Our target is the RNA-binding PUA-like domain-containing protein of rRNA small subunit methyltransferase F, from Candidatus Korarchaeum cryptofilum. Its site is rich in positive charge, including Lys28, Arg30, Arg46, Lys52, Arg123 and Lys128, with a loop carrying Asp91 and Tyr92.

Here is the target sequence: MKEFLEWVKDWFGSEISGVELFPSGKDKIRACSPEAKVEISNVFLRGVYVAKRAPYGFIISIEGSFIIGRSAKRHLVDLSESDFRRWMRGDYIELKLPEKGVYIVRYGEVFAGSGYYDGRVLRNLIPKVRTLEREG

And here is our starting binder, a nanobody: EVQLLESGGGLVQPGGSLRLSCAASGRTGSINFMAWFRQAPGKERELVSEINWNDGTYYADSVKGRFTISRDNSKNTLYLQMNSLKPEDTAVYYCNAEYDEGDDTDDYWGQGTLVTVSS

Modelled complex:
């Protein structure tokens, strides 16, 4: 937990507010309202999925991308409308970004999860069920 | 319960080729991606190649142009074709798959298959 919070502050320049973060299982981070934290009995029904540890860092969910991204100062990527439609279909996007690492994806006021940038390609980390279905 | 079973590892001379397979069993449904990782002795596990549900592919710089990832959805099987093998490719290769699970995801790992590149 401490590692994740430090990474969010250092990498994104983000200050998390309005939620309480907690570890879930071995590799996940979830969020709940501060009231739910005080009311322990229901905290393990779910909470909102925010992030999962992976060998290359953290994968940030769509909900996590809003929680972190709304105050982020760095490492947001704003996609064009055409690239955003490709992103929401699961495509990897070729583009130029200043650094390798995890970026939060944004289109206008919409936050759309995260990707890992390898220096040429932004790998799409959004689960299939959270994307637009392909049209034949 | 998902099980991933790797095969195809072995001993090969530098410049040789191997084809790894990973058979997934236990559930059908939404696979977000499948990937090959490797771990050499004394090193951390590293991503080698990945293919997502939309056939987007990724290759680490060290293997790009030599390795090819592919899958056969009818057999729930992931492949890694490894050509022009080098001693530096010596490692245990692990299959990894991410499945949807409600509002989050679950990862599964195989037990690994050893690839040794040595004269």
């Amino acid at each position: 937990m401490k590692e994740f919070l430090e990474w969010v502050k250092d990498w994104f320049g983000s200050e998390i507010s309005g939620v309480e973060l907690f570890p879930s299982g071995k590799d996940k981070i979830r969020a709940c309202s501060p009231e739910a934290k005080v009311e322990i009995s229901n905290v393990f029904l779910r909470g909102v999925y925010v992030a999962k540890r992976a060998p290359y860092g953290f994968i940030i969910s769509i909900e996590g991308s809003f929680i972190i991204g709304r105050s982020a100062k760095r490492h947001l990527v704003d996609l064009s409308e055409s690239d955003f439609r490709r992103w929401m279909r699961g495509d990897y996007i070729e583009l130029k970004l200043p650094e390798k690492g995890v970026y939060i994806v944004r289109y206008g006021e919409v936050f759309a999860g995260s990707g890992y940038y390898d220096g040429r390609v932004l790998r799409n980390l959004i689960p299939k069920v959270r994307t637009l279905e392909r049209e034949g | 319960e998902v099980q991933l079973l790797e095969s195809g590892g072995g001993l090969v001379q530098p410049g040789g080729s191997l084809r790894l397979s990973c058979a997934a069993s236990g559930r059908t449904g939404s696979i977000n991606f499948m990937a090959w990782f490797r771990q050499a002795p004394g090193k951390e596990r590293e991503l080698v190649s990945e293919i997502n549900w939309n056939d987007g592919t990724y290759y680490a710089d060290s293997v790009k142009g030599r390795f090819t990832i592919s899958r056969d959805n009818s057999k729930n099987t992931l492949y890694l074709q490894m050509n022009s093998l080098k001693p530096e490719d010596t490692a245990v290769y692990y299959c990894n798959a991410e499945y949807d699970e409600g509002d989050d995801t679950d990862d599964y790992w195989g037990q690994g298959t050893l690839v040794t590149v040595s004269s």

Numbering runs sequentially along each chain, not by an antibody scheme. Swapped residues are always the binder's, and the partners they touch are the target's. Each step is compared with the working design, the best so far. All structures and binding outcomes are computed estimates, and none has been measured.

## Step 1: Position 56

We begin in CDR2 with glycine 56 to aspartate. The glycine has no steady contact. Here's what the swap does: it lowers predicted affinity. Asp56 rests against Asp91 and Tyr92 and hydrogen-bonds to the Tyr92 backbone, but repulsion from Asp91 probably outweighs those gains.

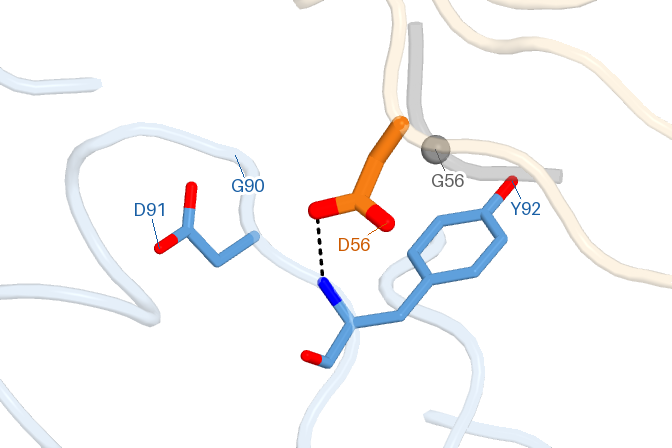
Glycine 56 to aspartate, with the old residue gray, the new one orange, and target Gly90, Asp91 and Tyr92 blue. These views use one predicted model apiece and draw its polar contacts as dashes; the discussion ignores those that don't recur across predictions.

## Step 2: Positions 53 and 56

Next come tryptophan 53 to aspartate and glycine 56 to arginine. Only the tryptophan has steady partners, Lys128 and Thr131. Together, the swaps sharply decrease predicted affinity. No reliable bound structure emerges; losing the large ring may matter, but we cannot separate the two effects.

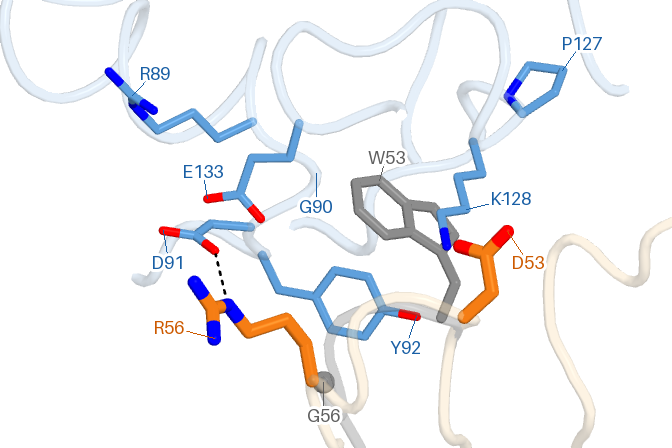
Tryptophan 53 to aspartate and glycine 56 to arginine, with target Asp91, Tyr92 and Lys128.

## Step 3: Positions 53 and 100

Now take tryptophan 53 to arginine with aspartate 100 to glycine. Trp53 lies against Lys128 and Thr131, and Asp100, in CDR3, against Val129. This pair is predicted to weaken binding greatly, and the binder cannot be placed with confidence. Both variants lacking Trp53 fare badly, which suggests the ring matters, though neither isolates it.

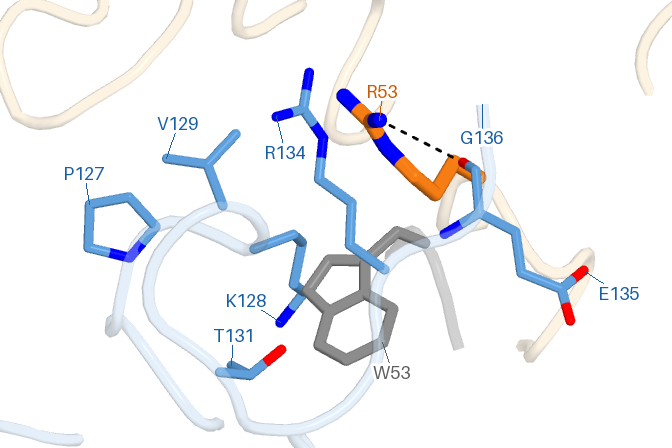
Tryptophan 53 to arginine, with target Lys128 and Thr131.

## Step 4: Position 30

In CDR1 we try serine 30 to leucine. The serine has no lasting partner. Given this swap, the binder is predicted to bind better. Leu30 reaches Lys128, plausibly covering the hydrocarbon part of that side chain. It joins the working design.

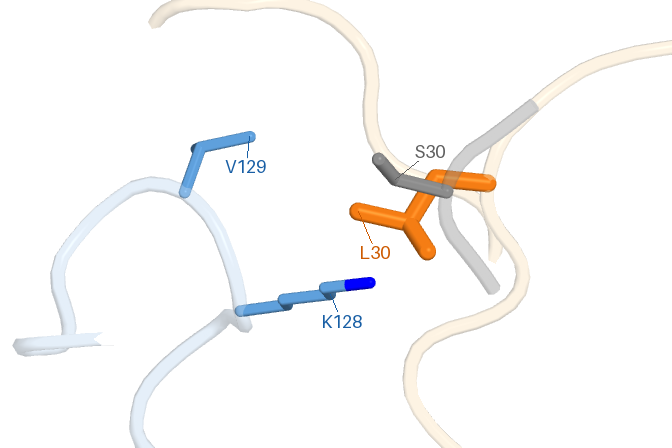
Serine 30 to leucine, with target Lys128 and Val129.

## Step 5: Positions 30 and 56

We follow with leucine 30 to isoleucine and glycine 56 to lysine. Leu30 touches Lys128, while Gly56 only grazes Tyr92. Here's what the pair does: it raises predicted affinity. Ile30 keeps the Lys128 contact, and Lys56 forms a salt bridge with Asp91, which loses its hydrogen bond to the binder's Asn54. The charge pairing is a plausible reason, although isoleucine may contribute. We carry both forward.

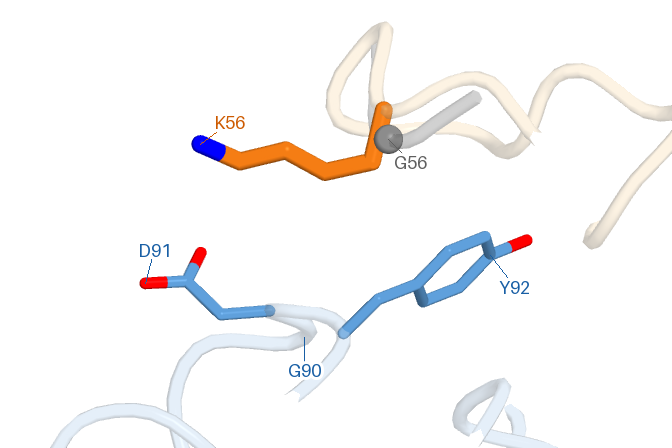
Glycine 56 to lysine, with target Gly90, Asp91 and Tyr92.

## Step 6: Positions 50 and 102

Consider glutamate 50 to arginine with glycine 102 to alanine. Glu50, in CDR2, hydrogen-bonds to Tyr92 and forms a salt bridge with Arg123; Gly102, in CDR3, brushes Val129. The change greatly decreases computed affinity. There is no dependable complex to inspect, but an arginine facing Arg123 would presumably turn attraction into repulsion. The alanine's share is unknown.

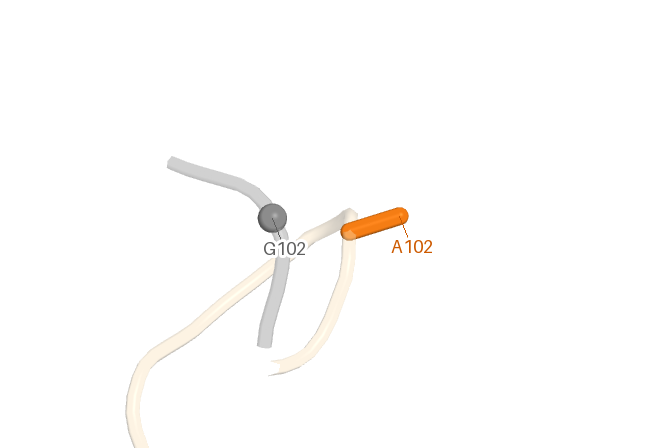
Glycine 102 to alanine, laid onto the earlier design's pose, with no target residue near enough to draw.

## Step 7: Positions 30 and 104

This step combines isoleucine 30 to leucine with aspartate 104 to valine. Ile30 touches Lys128; Asp104, in CDR3, sits against Lys28 and Tyr49 and pairs with the target's Arg30. Binding is predicted to weaken greatly. Both new residues keep the packing, but the salt bridge goes, as does the backbone hydrogen bond from the binder's Thr105 to Lys28. Since leucine served well earlier, the lost charge is the likelier cause.

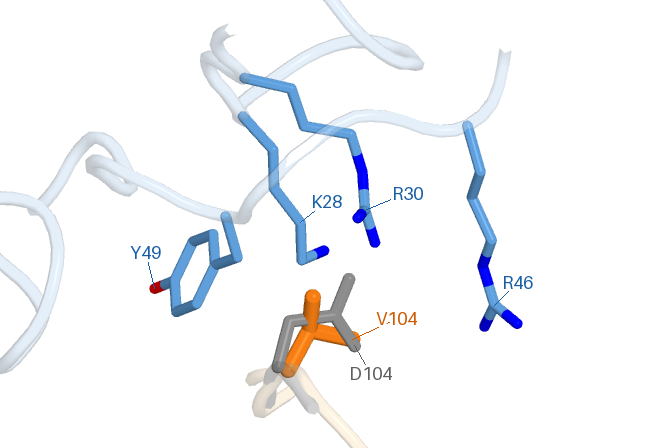
Aspartate 104 to valine, with target Lys28, Arg30, Arg46 and Tyr49.

## Step 8: Positions 100 and 104

What about aspartate 100 to serine with aspartate 104 to asparagine? Asp100 touches Val129, and Asp104 meets Lys28, Tyr49 and Arg30. With these swaps, the binder is expected to bind worse. Ser100 hardly reaches Pro127 and Val129, and Asn104 offers Arg30 a hydrogen bond in place of a salt bridge. New hydrogen bonds elsewhere apparently cannot make up for removing two acids at a positive site.

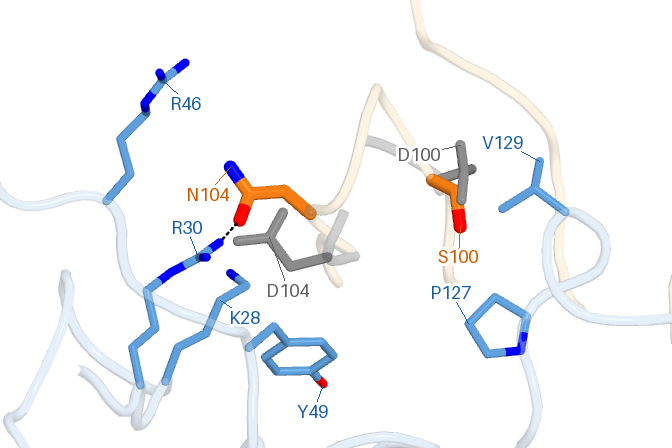
Aspartate 104 to asparagine and aspartate 100 to serine, with target Arg30, Pro127 and Val129.

## Step 9: Positions 50 and 107

Now we pair glutamate 50 to leucine with aspartate 107 to serine. Glu50 holds Tyr92 and Arg123; Asp107, in CDR3, bridges to Lys52 while lying near the like-charged Asp27. Here's the result: predicted affinity falls steeply. The binder's placement is uncertain, but neither replacement can form a salt bridge, which may explain the fall.

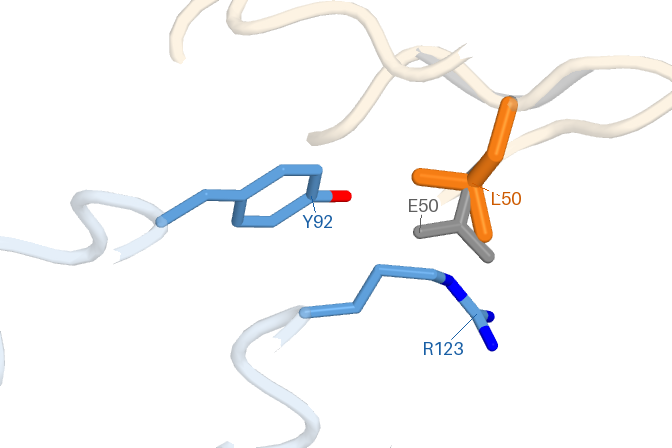
Glutamate 50 to leucine, laid onto the earlier design's pose, with target Tyr92 and Arg123.

## Step 10: Position 54

In CDR2, we try asparagine 54 to arginine. The asparagine hydrogen-bonds to the backbone of Arg89. This swap leaves predicted affinity about the same. Arg54 keeps that bond, leans on Arg89 and Gly90, and adds a salt bridge to Asp91. The contacts don't explain why nothing is gained, and Asn54 stays.

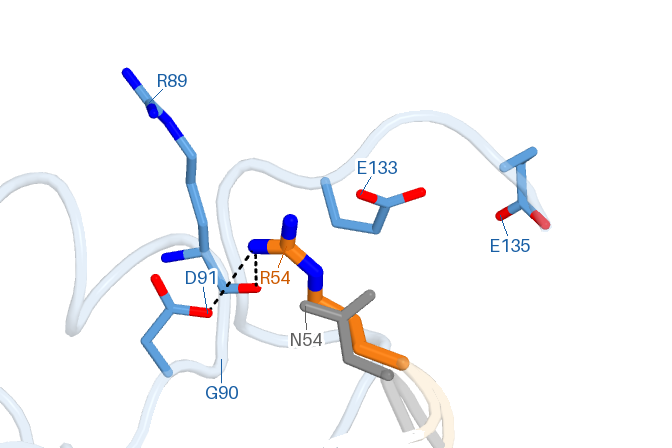
Asparagine 54 to arginine, with target Arg89, Gly90 and Asp91.

## Step 11: Positions 58 and 100

Next are tyrosine 58 to tryptophan and aspartate 100 to tyrosine. Tyr58, in CDR2, lies against Tyr92, Asp118 and Arg123, hydrogen-bonding to Asp118; Asp100 touches Val129. The pair is predicted to weaken binding greatly. Trp58 keeps the same partners and Tyr100 adds Pro127, but the binder's Leu47 loses Arg123 and its Thr105 loses Pro127. Perhaps the added bulk or lost charge unsettles the fit.

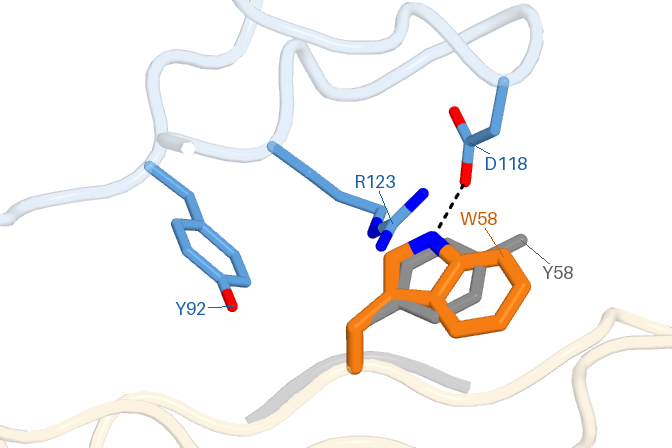
Tyrosine 58 to tryptophan, with target Tyr92, Asp118 and Arg123.

## Step 12: Positions 56 and 104

Take lysine 56 to glutamate with aspartate 104 to asparagine. The old residues form salt bridges with Asp91 and Arg30, respectively. So altered, the binder is predicted to bind far worse. No trustworthy arrangement emerges, but both bridges are presumably lost, and an acid would again face Asp91.

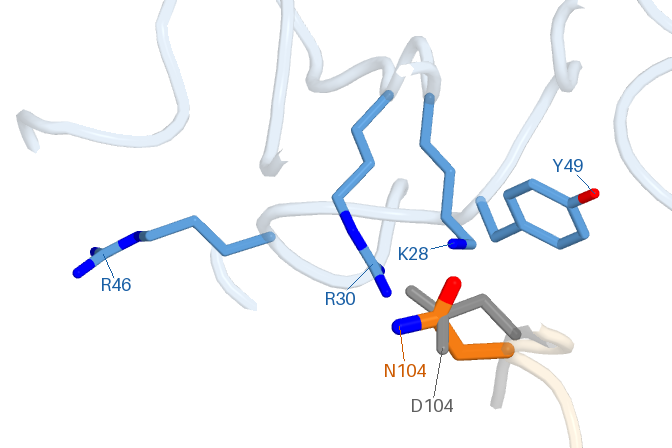
Aspartate 104 to asparagine, with target Lys28, Arg30, Arg46 and Tyr49.

## Step 13: Positions 100 and 107

We turn to aspartate 100 to glutamate and aspartate 107 to tyrosine. Asp100 rests on Val129, and Asp107 pairs with Lys52. Here's what happens: modelled affinity drops sharply. Glu100 only skims Pro127 and Val129. Tyr107 settles on Ala54 and Pro55, and the binder's Phe37 loses Pro55. Giving up the Lys52 bridge may be part of the cost.

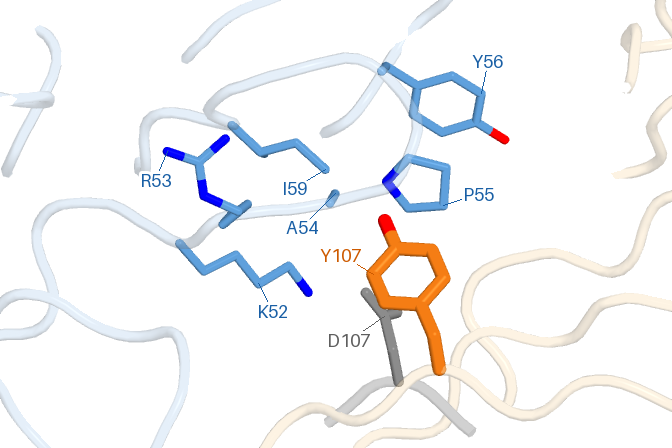
Aspartate 107 to tyrosine, with target Lys52, Ala54 and Pro55.

## Step 14: Positions 103 and 105

Still in CDR3, we try aspartate 103 to glutamate and threonine 105 to aspartate. Asp103 bridges to Arg30 and Arg46; Thr105 hydrogen-bonds to Lys28 and Lys52 and touches Pro127. These swaps greatly decrease expected affinity. Glu103 makes only a backbone hydrogen bond to Lys28, Asp105 scarcely reaches Lys26, and the binder's Asp104 moves to Ser24 and Gly25. Placement of the acids seems to matter more than total charge.

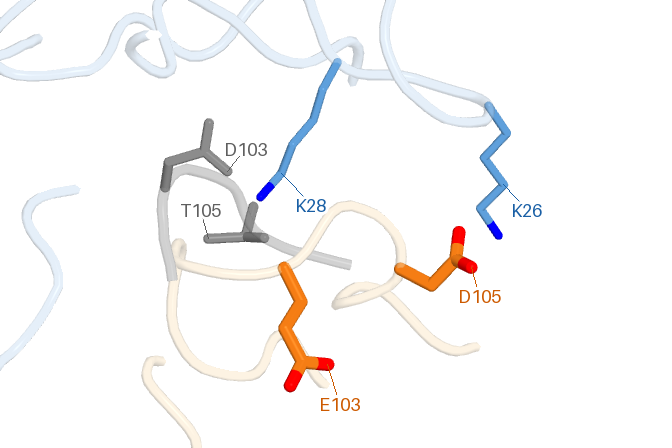
Aspartate 103 to glutamate and threonine 105 to aspartate, with the old binder laid onto the new pose beside target Lys26 and Lys28.

## Step 15: Positions 59 and 105

Now come tyrosine 59 to lysine and threonine 105 to serine. Tyr59, in CDR2, grazes Arg120, while Thr105 meets Lys28, Lys52 and Pro127. Binding is predicted to stay about the same. Lys59 remains peripheral, and Ser105 keeps both hydrogen bonds without touching Pro127, so that contact looks dispensable. Neither swap is kept.

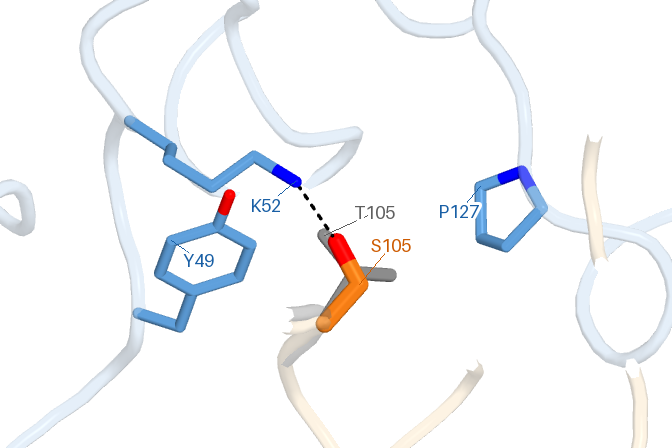
Threonine 105 to serine, with target Tyr49, Lys52 and Pro127.

## Step 16: Positions 58 and 105

This step joins tyrosine 58 to tryptophan with threonine 105 to valine. Tyr58 touches Tyr92, Asp118 and Arg123, and Thr105 has the partners we just saw. Given both, the binder is expected to bind better, so they enter the working design.

Trp58 preserves the tyrosine's contacts. Val105 keeps the backbone bond to Lys28 and trades Lys52 and Pro127 for Tyr49. The binder's framework gains packing against the target's Pro55 and Tyr56, although Leu47 loses Arg123 and Asp103 loses its bridge to Arg30. The nanobody may be seating itself more snugly. Trp58 also appeared in step 11, so its companion swap seems to matter, and neither gets sole credit.

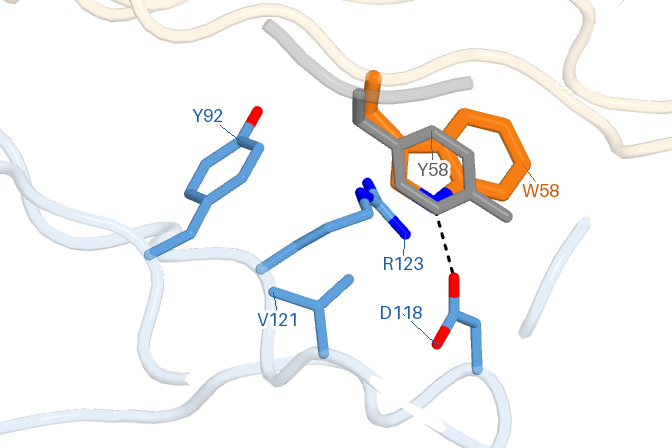
Tyrosine 58 to tryptophan, with target Tyr92, Asp118, Val121 and Arg123.

## Step 17: Position 104

Consider aspartate 104 to tryptophan. The aspartate now forms salt bridges with Lys28, Arg30 and Arg46. Here's what this swap does: it greatly lowers predicted affinity. No reliable complex results, probably because a bulky neutral ring cannot satisfy that positive cluster. Asp104 stays.

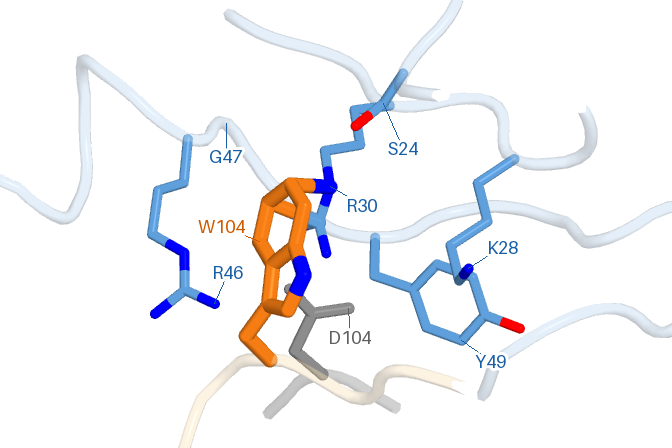
Aspartate 104 to tryptophan, with target Lys28, Arg30, Arg46 and Tyr49.

## What the target wants

The best design is the one from step 16, carrying Ile30, Lys56, Trp58 and Val105. It is predicted to bind far better than the start, with a confidently modelled interface.

Here is its sequence: EVQLLESGGGLVQPGGSLRLSCAASGRTGIINFMAWFRQAPGKERELVSEINWNDKTWYADSVKGRFTISRDNSKNTLYLQMNSLKPEDTAVYYCNAEYDEGDDVDDYWGQGTLVTVSS

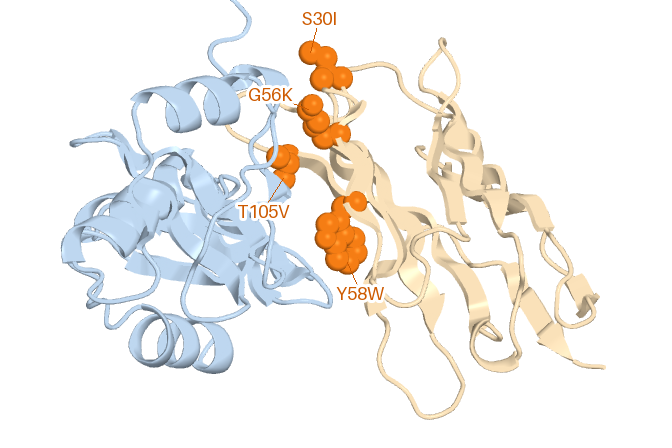
The whole final complex, with the target pale blue, the binder pale orange, and side chains that differ from the start as orange spheres.

The predictions favor well-placed acids in CDR3. The clearest case is Asp104, facing the target's Lys28, Arg30 and Arg46. Paired swaps also support keeping the binder's Asp100, Asp103 and Asp107, along with Glu50 opposite Arg123 and Trp53 against Lys128 and Thr131.

Around that core, they favor a branched hydrophobic residue at binder position 30 against Lys128, a lysine at 56 opposite Asp91, and tryptophan at 58 combined with valine at 105. Positions 54 and 59 appear more tolerant. The predictions argue against an acid next to the target's Asp91, against neutralizing or reversing the binder's bridging acids, and against assuming that more negative charge or more contacts will be enough.